The target is a DUF721 domain-containing protein from Gammaproteobacteria, possibly just one domain of it: MSNNKPKSLSELLSSPKSQIGQLAARARAKVALTDHIRKGLAPDLAAELINCTLQDDGTLVIRASSPEWATRLRFDSERLLELGRQRHPGATQVKVKVAHPGY

The starting binder is a nanobody: QVQLVESGGGLVQTGDSLRLSCAASGRTFSNYIVGWFRQAPGKERELVAAINRSGDLTYYADFAKGRFTISRDNAKNMLYLRMSSLKPEDTAVYYCAAVDGRRFSIFSGRIDYWGQGTQVTVSS

In silico complex, binder last:
């Protein structure tokens, strides 16, 4: 006889074993990393930083609102990497991209 | 605290080259993003070029691309601007500037330290 009860949507979103829960955890981690990095930047740069993700190979990917702001954020790559390492000591490099395809 | 002193300005002719230098005093020059600004009479001060702390990333305003080269020597606490193919519209007072990038962007115009400026005049 199974001891498992049906799980609520909230429980599924919190479960590390469900595919939905894994997606939710990745989304939360992305928001947390993005917020952390924004707080460490000058306000004008922070406003144009759209999101940040950490790839499995240790690359911190920073997505900017426009090509012009990507150039400016890339100029601050040393600071971006320092901030990323505060949450993820294994971060090794920064890549800055524009948030939308089509560059 | 950092003090910045520019040198190398002067009167030159169209097409000439000129190298500006900025000597920094203070123990933490390598912790600053540094750059060059210029101000022509009646105009706002504008960014010419910037270079990051390690010197491996540079930024140039559109008018400077291909003609100006920024560099730094952290061991000597020096910032340089090599200007080539100079034009009369390059006539301005040139200032070196330093900013702690943790607090402000060099693009925002909130600069921690300014030099006193060096005049560059380009005649026809």
């Amino acid at each position: 006889m199974s001891n498992n009860k049906p799980k609520s949507l909230s429980e599924l979103l919190s479960s590390p074993k469900s595919q939905i829960g894994q997606l939710a955890a990745r989304a939360r981690a992305k928001v947390a990393l993005t917020d952390h990095i924004r707080k460490g930047l000058a306000p004008d740069l922070a406003a144009e930083l759209i999101n940040c993700t950490l790839q499995d190979d240790g690359t911190l990917v920073i997505r900017a609102s426009s090509p012009e702001w990507a150039t400016r954020l890339r100029f601050d790559s040393e600071r971006l990497l320092e901030l990323g390492r505060q949450r993820h000591p294994g971060a090794t490099q920064v890549k800055v991209k524009v948030a939308h395809p089509g560059y | 605290q950092v003090q910045l002193v520019e040198s190398g300005g002067g009167l030159v002719q169209t097409g000439d080259s000129l190298r500006l230098s900025c000597a920094a005093s203070g123990r933490t020059f390598s912790n600053y993003i540094v750059g060059w600004f210029r101000q022509a009479p009646g105009k706002e001060r504008e960014l010419v070029a910037a270079i990051n702390r390690s010197g491996d990333l540079t930024y140039y305003a559109d008018f400077a691309k291909g003609r100006f080269t920024i560099s730094r020597d952290n061991a000597k606490n020096m910032l340089y601007l090599r200007m080539s193919s100079l034009k009369p519209e390059d006539t301005a007072v040139y200032y070196c500037a330093a900013v702690d990038g943790r607090r402000f962007s060099i693009f925002s115009g909130r600069i921690d330290y300014w030099g006193q400026g060096t005049q560059v005049t380009v005649s026809s």

Numbering is sequential along each chain, with no antibody scheme applied. The site is mostly helical, spanning target residues 40 to 45 and 69 to 79. Target Phe75 is initially surrounded by the nanobody's Ile33 (CDR1), Ala50, Asn52, Leu57 and Tyr59 (CDR2), and Phe107 (CDR3). Nearby, nanobody Arg53 forms salt bridges with target Glu78 and Glu82.

All structures and binding outcomes here are computed, not measured. Each trial mutates the baseline, the best design so far, and is compared with it.

## Trial 1

The pair p.Ile51Val + p.Ile106Ser is predicted to impair binding. Both isoleucines, in CDR2 and CDR3 respectively, only graze target Phe75, and the variant cannot be placed reliably. They may support the loops more than the interface itself. The starting design remains the baseline.

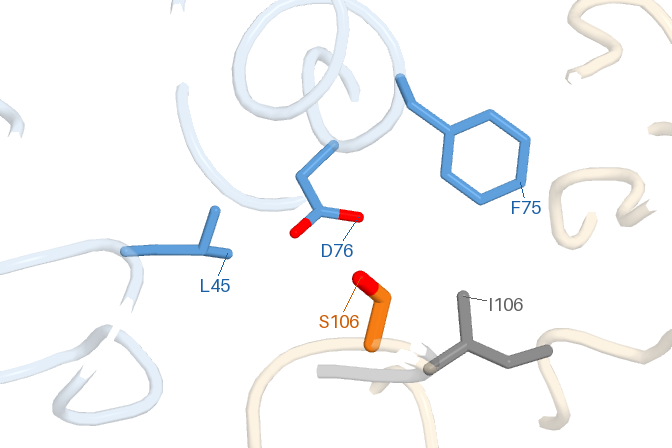
The p.Ile106Ser mutation, overlaid on the earlier pose near target Leu45, Phe75 and Asp76, with the old side chain gray, the new one orange and target residues blue. Here and below, any dashes link polar atoms that lie close in one sampled model; a bond that most other predictions lack is treated as absent in the text.

## Trial 2

With p.Leu57Met + p.Ser105Asp + p.Phe107Met, the nanobody is more likely to bind, by the model. Met57 reaches target Arg74 as well as Phe75, while Met107 keeps the phenylalanine's contacts with target Arg72 and Phe75. In CDR3, Asp105 stays against target Leu45 and adds a salt bridge to Arg72, which serine could not make.

Nanobody Asn52 also gains a hydrogen bond to the target's Phe75 backbone, and Arg53 pairs with target Asp76, though it now sits near the like-charged Arg79. The new charge pairs plausibly help, but no mutation is isolated. All three enter the baseline.

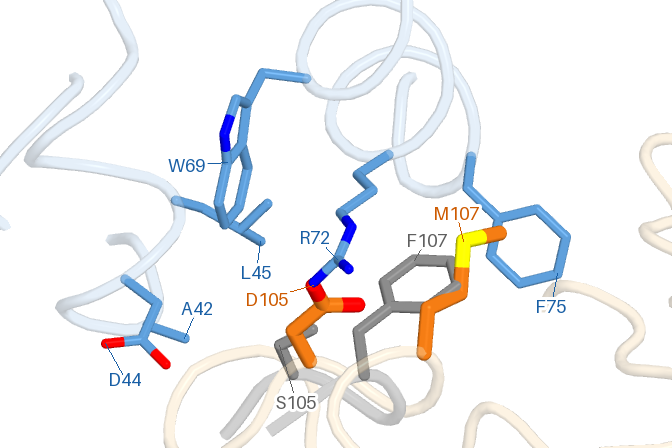
The p.Ser105Asp and p.Phe107Met mutations beside target Leu45, Arg72 and Phe75.

## Trial 3

Introducing p.Thr58Ser + p.Arg102Pro + p.Asp105Ser is predicted to diminish binding. CDR2 position 58 stays marginal to target Phe75. Pro102 removes a positive charge from beside target Arg79 and takes over the backbone hydrogen bond to target Ala42 from nanobody Gly101. Ser105 gives up the bridge to target Arg72 and most contact with Leu45, a plausible cost. Nanobody Ser108 gains a hydrogen bond to target Asp44, while Asn52 loses its own. The baseline stands.

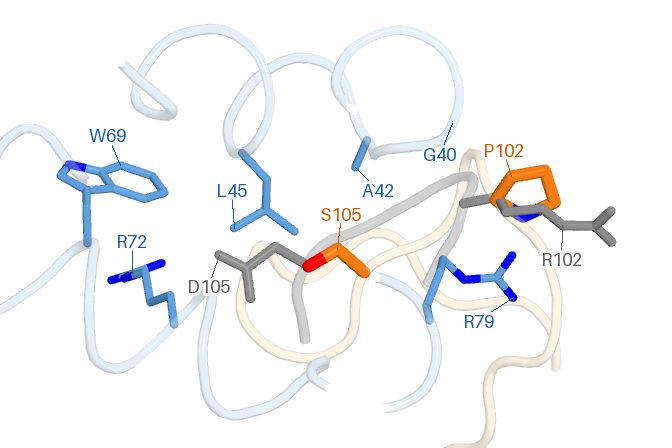
The p.Arg102Pro and p.Asp105Ser mutations among target Ala42, Leu45, Arg72 and Arg79.

## Trial 4

The CDR2 mutations p.Asn52Arg + p.Arg53Lys make the nanobody far less likely to bind, by the model. No dependable pose emerges. Asn52 had fitted against target Phe75 and bonded to its backbone, so arginine may be too long there. Lysine keeps the charge of Arg53 but may not reproduce its bridges to target Asp76 and Glu78. Neither is kept.

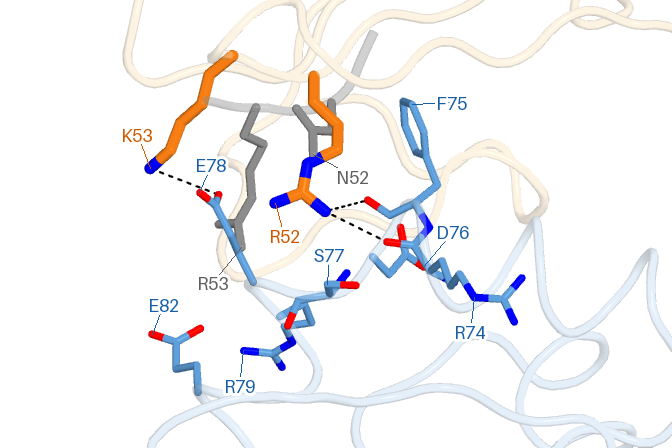
The p.Asn52Arg and p.Arg53Lys mutations near target Phe75, Asp76, Glu78 and Arg79.

## Trial 5

Combining p.Ile51Leu + p.Asn52Arg + p.Tyr59Lys is predicted to impair binding severely. The placement is again uncertain. Ile51 was peripheral, but Asn52 and Tyr59 both lay against target Phe75, and long, charged side chains are probably poor neighbours for that ring. Arg52 is shared with the previous trial, making it a suspect without proving the case. The baseline is unchanged.

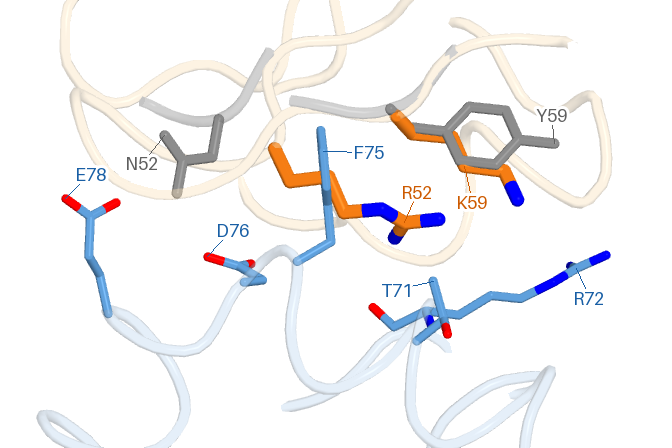
The p.Asn52Arg and p.Tyr59Lys mutations, overlaid on the earlier pose around target Arg72, Phe75 and Glu78.

## Trial 6

The pair p.Asp56Ser + p.Phe104Tyr is predicted to boost binding greatly. In CDR2, Asp56 held a negative charge close to target Glu78, whereas neutral Ser56 just brushes that residue. In CDR3, Tyr104 touches target Ala42 as lightly as phenylalanine did. Relief of repulsion is the more evident explanation, although the tyrosine's share cannot be separated. Both mutations join the baseline.

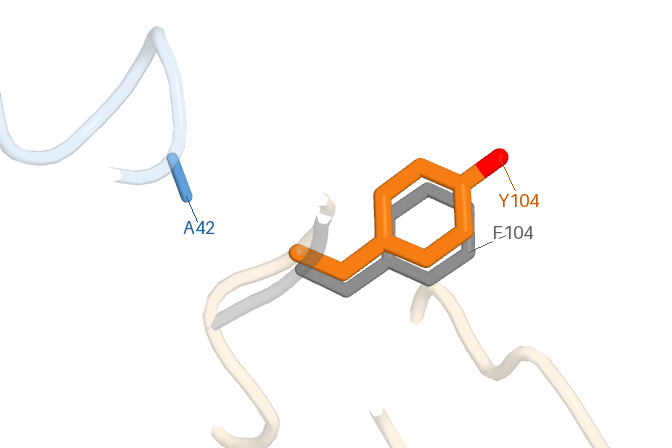
The p.Phe104Tyr mutation next to target Ala42.

## Trial 7

By the model, p.Ser56Asn + p.Arg102Asn leaves the nanobody less likely to bind. Asn56 remains neutral and in faint contact with target Glu78. Asn102 replaces arginine's packing and like-charge encounter with target Arg79 by a hydrogen bond, which looks favorable locally. However, nanobody Arg53 loses its bridges to target Glu78 and Glu82, so the cost may lie elsewhere in the interface. Both mutations are dropped.

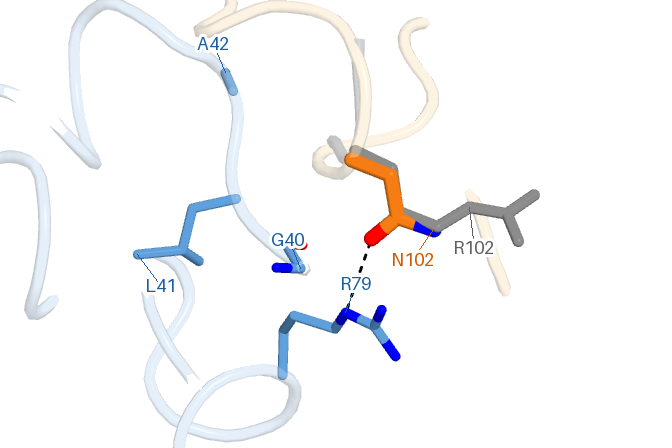
The p.Arg102Asn mutation near target Gly40, Leu41, Ala42 and Arg79.

## Trial 8

Together, p.Met57Gln + p.Thr58Ile are predicted to diminish binding sharply. Gln57 still lies against target Arg74 and Phe75, and Ile58 is as peripheral as threonine, while nanobody Ile33 loses contact with target Asp76. A polar amide may suit the aromatic ring less well than methionine does, but such small contact changes hardly explain so large a drop. The baseline holds.

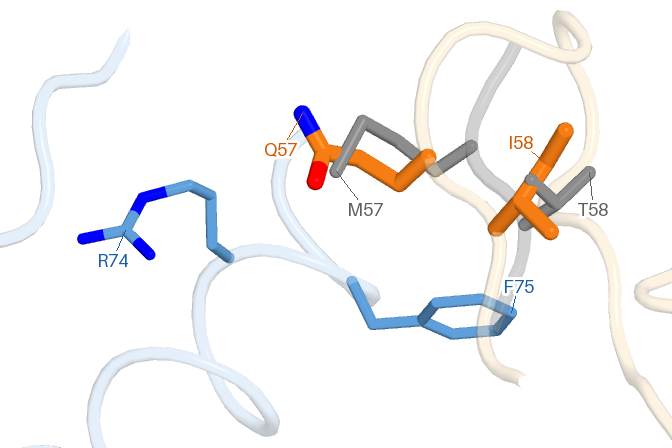
The p.Met57Gln and p.Thr58Ile mutations beside target Arg74 and Phe75.

## Trial 9

With p.Arg53Asn + p.Gly101Trp, binding becomes much less likely, by the model. The complex has no trustworthy arrangement. Asparagine cannot make the salt bridges that Arg53 formed with target Glu78 and Glu82. Gly101 brought the CDR3 backbone within hydrogen-bonding distance of target Ala42, an approach that tryptophan's bulk could obstruct. Neither mutation goes forward.

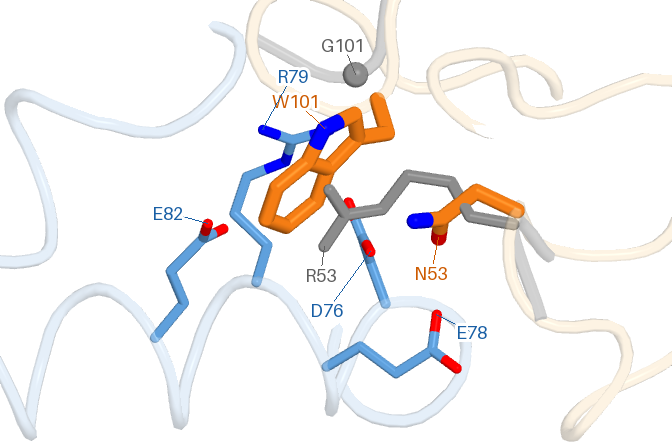
The p.Arg53Asn and p.Gly101Trp mutations, overlaid on the earlier pose near target Asp76, Glu78, Arg79 and Glu82.

## Trial 10

The CDR3 pair p.Gly101Asn + p.Arg102Ile is predicted to impair binding heavily. Asn101 keeps the backbone bond to target Ala42 and adds packing and a hydrogen bond with Asp76. Ile102 only skims target residues 40 to 43 and Arg79. Meanwhile nanobody Asn52 loses its bond to target Phe75, and Arg53 its bridges to Glu78 and Glu82. A side chain at 101 may make local contacts at the expense of the overall fit. The baseline stays.

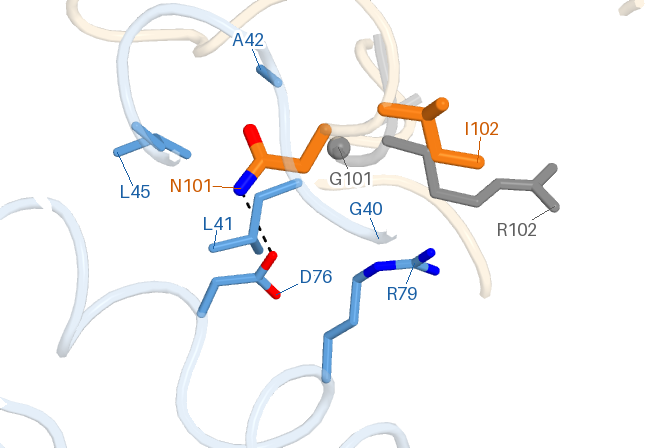
The p.Gly101Asn and p.Arg102Ile mutations among target Ala42, Asp76 and Arg79.

## Trial 11

Making p.Met107Phe + p.Ile111Ala is predicted to improve binding. The restored Phe107 meets target Arg72 and Phe75, as methionine did, and a flat ring may suit those partners better. CDR3 position 111 has no persistent target contact before or after, so any effect there is presumably indirect.

Nanobody Asn52 loses its hydrogen bond to target Phe75, and Arg53 its bridges to Glu78 and Glu82. These interactions therefore seem dispensable, which weakens them as explanations for trials 7 and 10. Both mutations pass into the baseline.

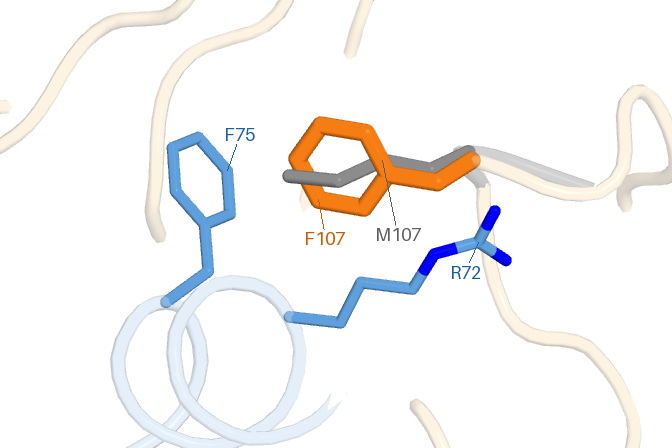
The p.Met107Phe mutation against target Arg72 and Phe75.

## Trial 12

A variant carrying p.Thr58Ile + p.Ser108Arg is far less likely to bind, by the model. Ser108 in CDR3 had only light contact with target Asp44 and Arg72. Arginine forms a salt bridge with the former but brings like charge near the latter. Ile58 remains marginal, yet neighbouring Tyr59 comes away from target Phe75. Since Ile58 also appears in trial 8, the arginine may not be solely responsible. Both are discarded.

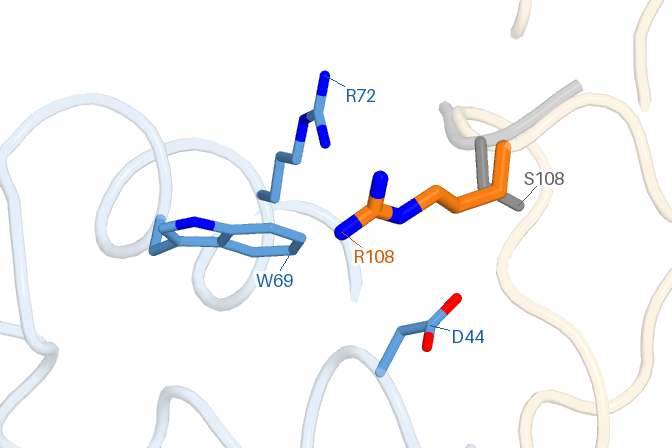
The p.Ser108Arg mutation near target Asp44, Trp69 and Arg72.

## Trial 13

The combination p.Met57Leu + p.Asp100Thr + p.Asp105Ser is predicted to diminish binding substantially. Leu57 preserves the contacts with target Arg74 and Phe75, while CDR3 position 100 loses its slight contact with target Arg79. Ser105 stays against target Leu45 but trades the Arg72 salt bridge for a hydrogen bond to Asp44. Nanobody Arg53 also leaves target Arg79, and Ser54 loses its bond to target Glu78. Removing two acids near target arginines is a plausible cause. The baseline is retained.

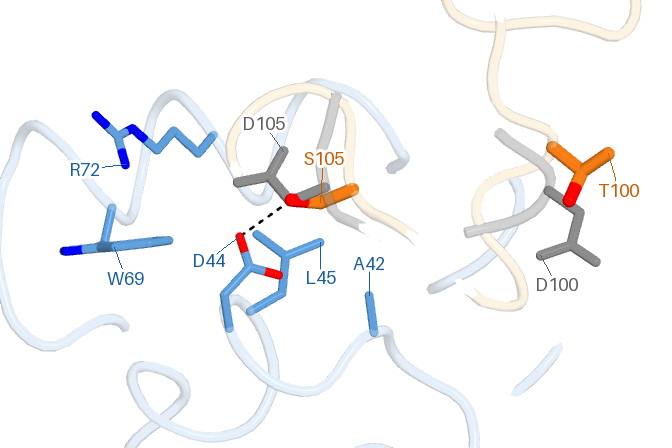
The p.Asp100Thr and p.Asp105Ser mutations, with target Asp44, Leu45 and Arg72.

## Trial 14

By the model, p.Met57Trp + p.Thr58Val + p.Asp105Met makes binding much less likely. Trp57 touches target Phe75 but no longer Arg74, and Val58 stays at the fringe. Met105 lies against target Leu45 and Trp69, giving up the bridge to Arg72. Along with the serine variants, this suggests that charge matters more at 105 than extra hydrophobic contact. None is adopted.

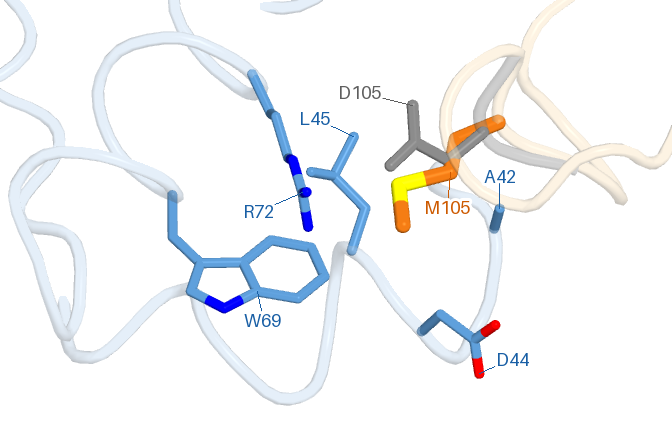
The p.Asp105Met mutation beside target Leu45, Trp69 and Arg72.

## Trial 15

The mutations p.Tyr104Ala + p.Phe107Gln are predicted to impair binding strongly. Ala104, like tyrosine, only brushes target Ala42. Gln107 keeps contact with target Arg72 but loses Phe75, which both phenylalanine and methionine reached, probably opening a gap in the hydrophobic cluster. Nanobody Ser108 gains a hydrogen bond to target Arg72, and Arg53 switches from target Asp76 to Glu82. The baseline remains as it was.

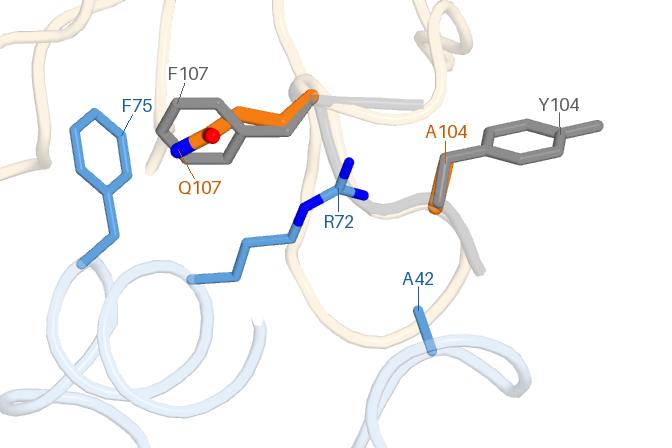
The p.Tyr104Ala and p.Phe107Gln mutations near target Ala42, Arg72 and Phe75.

## Trial 16

With p.Asp100Ser + p.Gly101Ser, the nanobody is less likely to bind, by the model. Ser100 loses the faint contact with target Arg79. Ser101 keeps the backbone bond to target Ala42, but exchanges glycine's backbone bond to Arg79 for a hydrogen bond to Asp76. Nanobody Arg53 moves from target Asp76 and Arg79 to Glu82. Even a small side chain at 101 may disturb this corner, though the lost acid could also matter. Neither is carried forward.

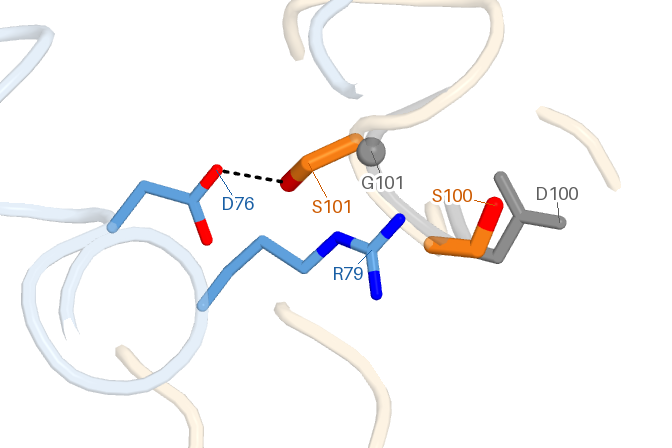
The p.Asp100Ser and p.Gly101Ser mutations near target Asp76 and Arg79.

## What the target wants

The best design comes from trial 11 and carries p.Asp56Ser + p.Leu57Met + p.Phe104Tyr + p.Ser105Asp + p.Ile111Ala relative to the start. It has a confidently modelled interface and is far more likely to bind than the starting nanobody, by the model.

Its sequence is: QVQLVESGGGLVQTGDSLRLSCAASGRTFSNYIVGWFRQAPGKERELVAAINRSGSMTYYADFAKGRFTISRDNAKNMLYLRMSSLKPEDTAVYYCAAVDGRRYDIFSGRADYWGQGTQVTVSS

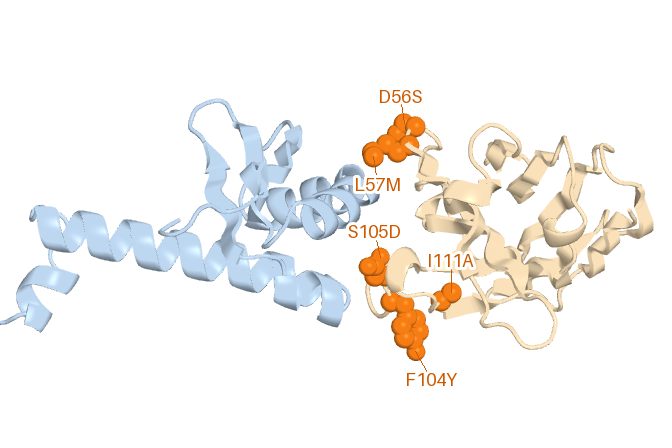
The final complex, with the target pale blue, the nanobody pale orange and side chains that differ from the start as orange spheres.

The predictions favor a snug, uncharged enclosure for target Phe75, built from nanobody Ile33, Ala50, Asn52, Met57, Tyr59 and Phe107. Around it, they favor an acid at nanobody position 105 for target Arg72, arginine at 53 for target Asp76, and a small neutral residue at 56 beside target Glu78, to which nanobody Ser54 hydrogen-bonds. Glycine suits position 101, whose backbone meets target Ala42 and Arg79.

They disfavor an acid at nanobody position 56, long basic residues at 52, 59 or 108, and glutamine at 57 or 107. Every variant replacing nanobody Thr58, Asp100 or Arg102 also fares worse, despite their weak or like-charged contacts, so these are best left alone. Because mutations always come in groups, each preference is an inference, and an added hydrogen bond or salt bridge does not by itself ensure better predicted binding.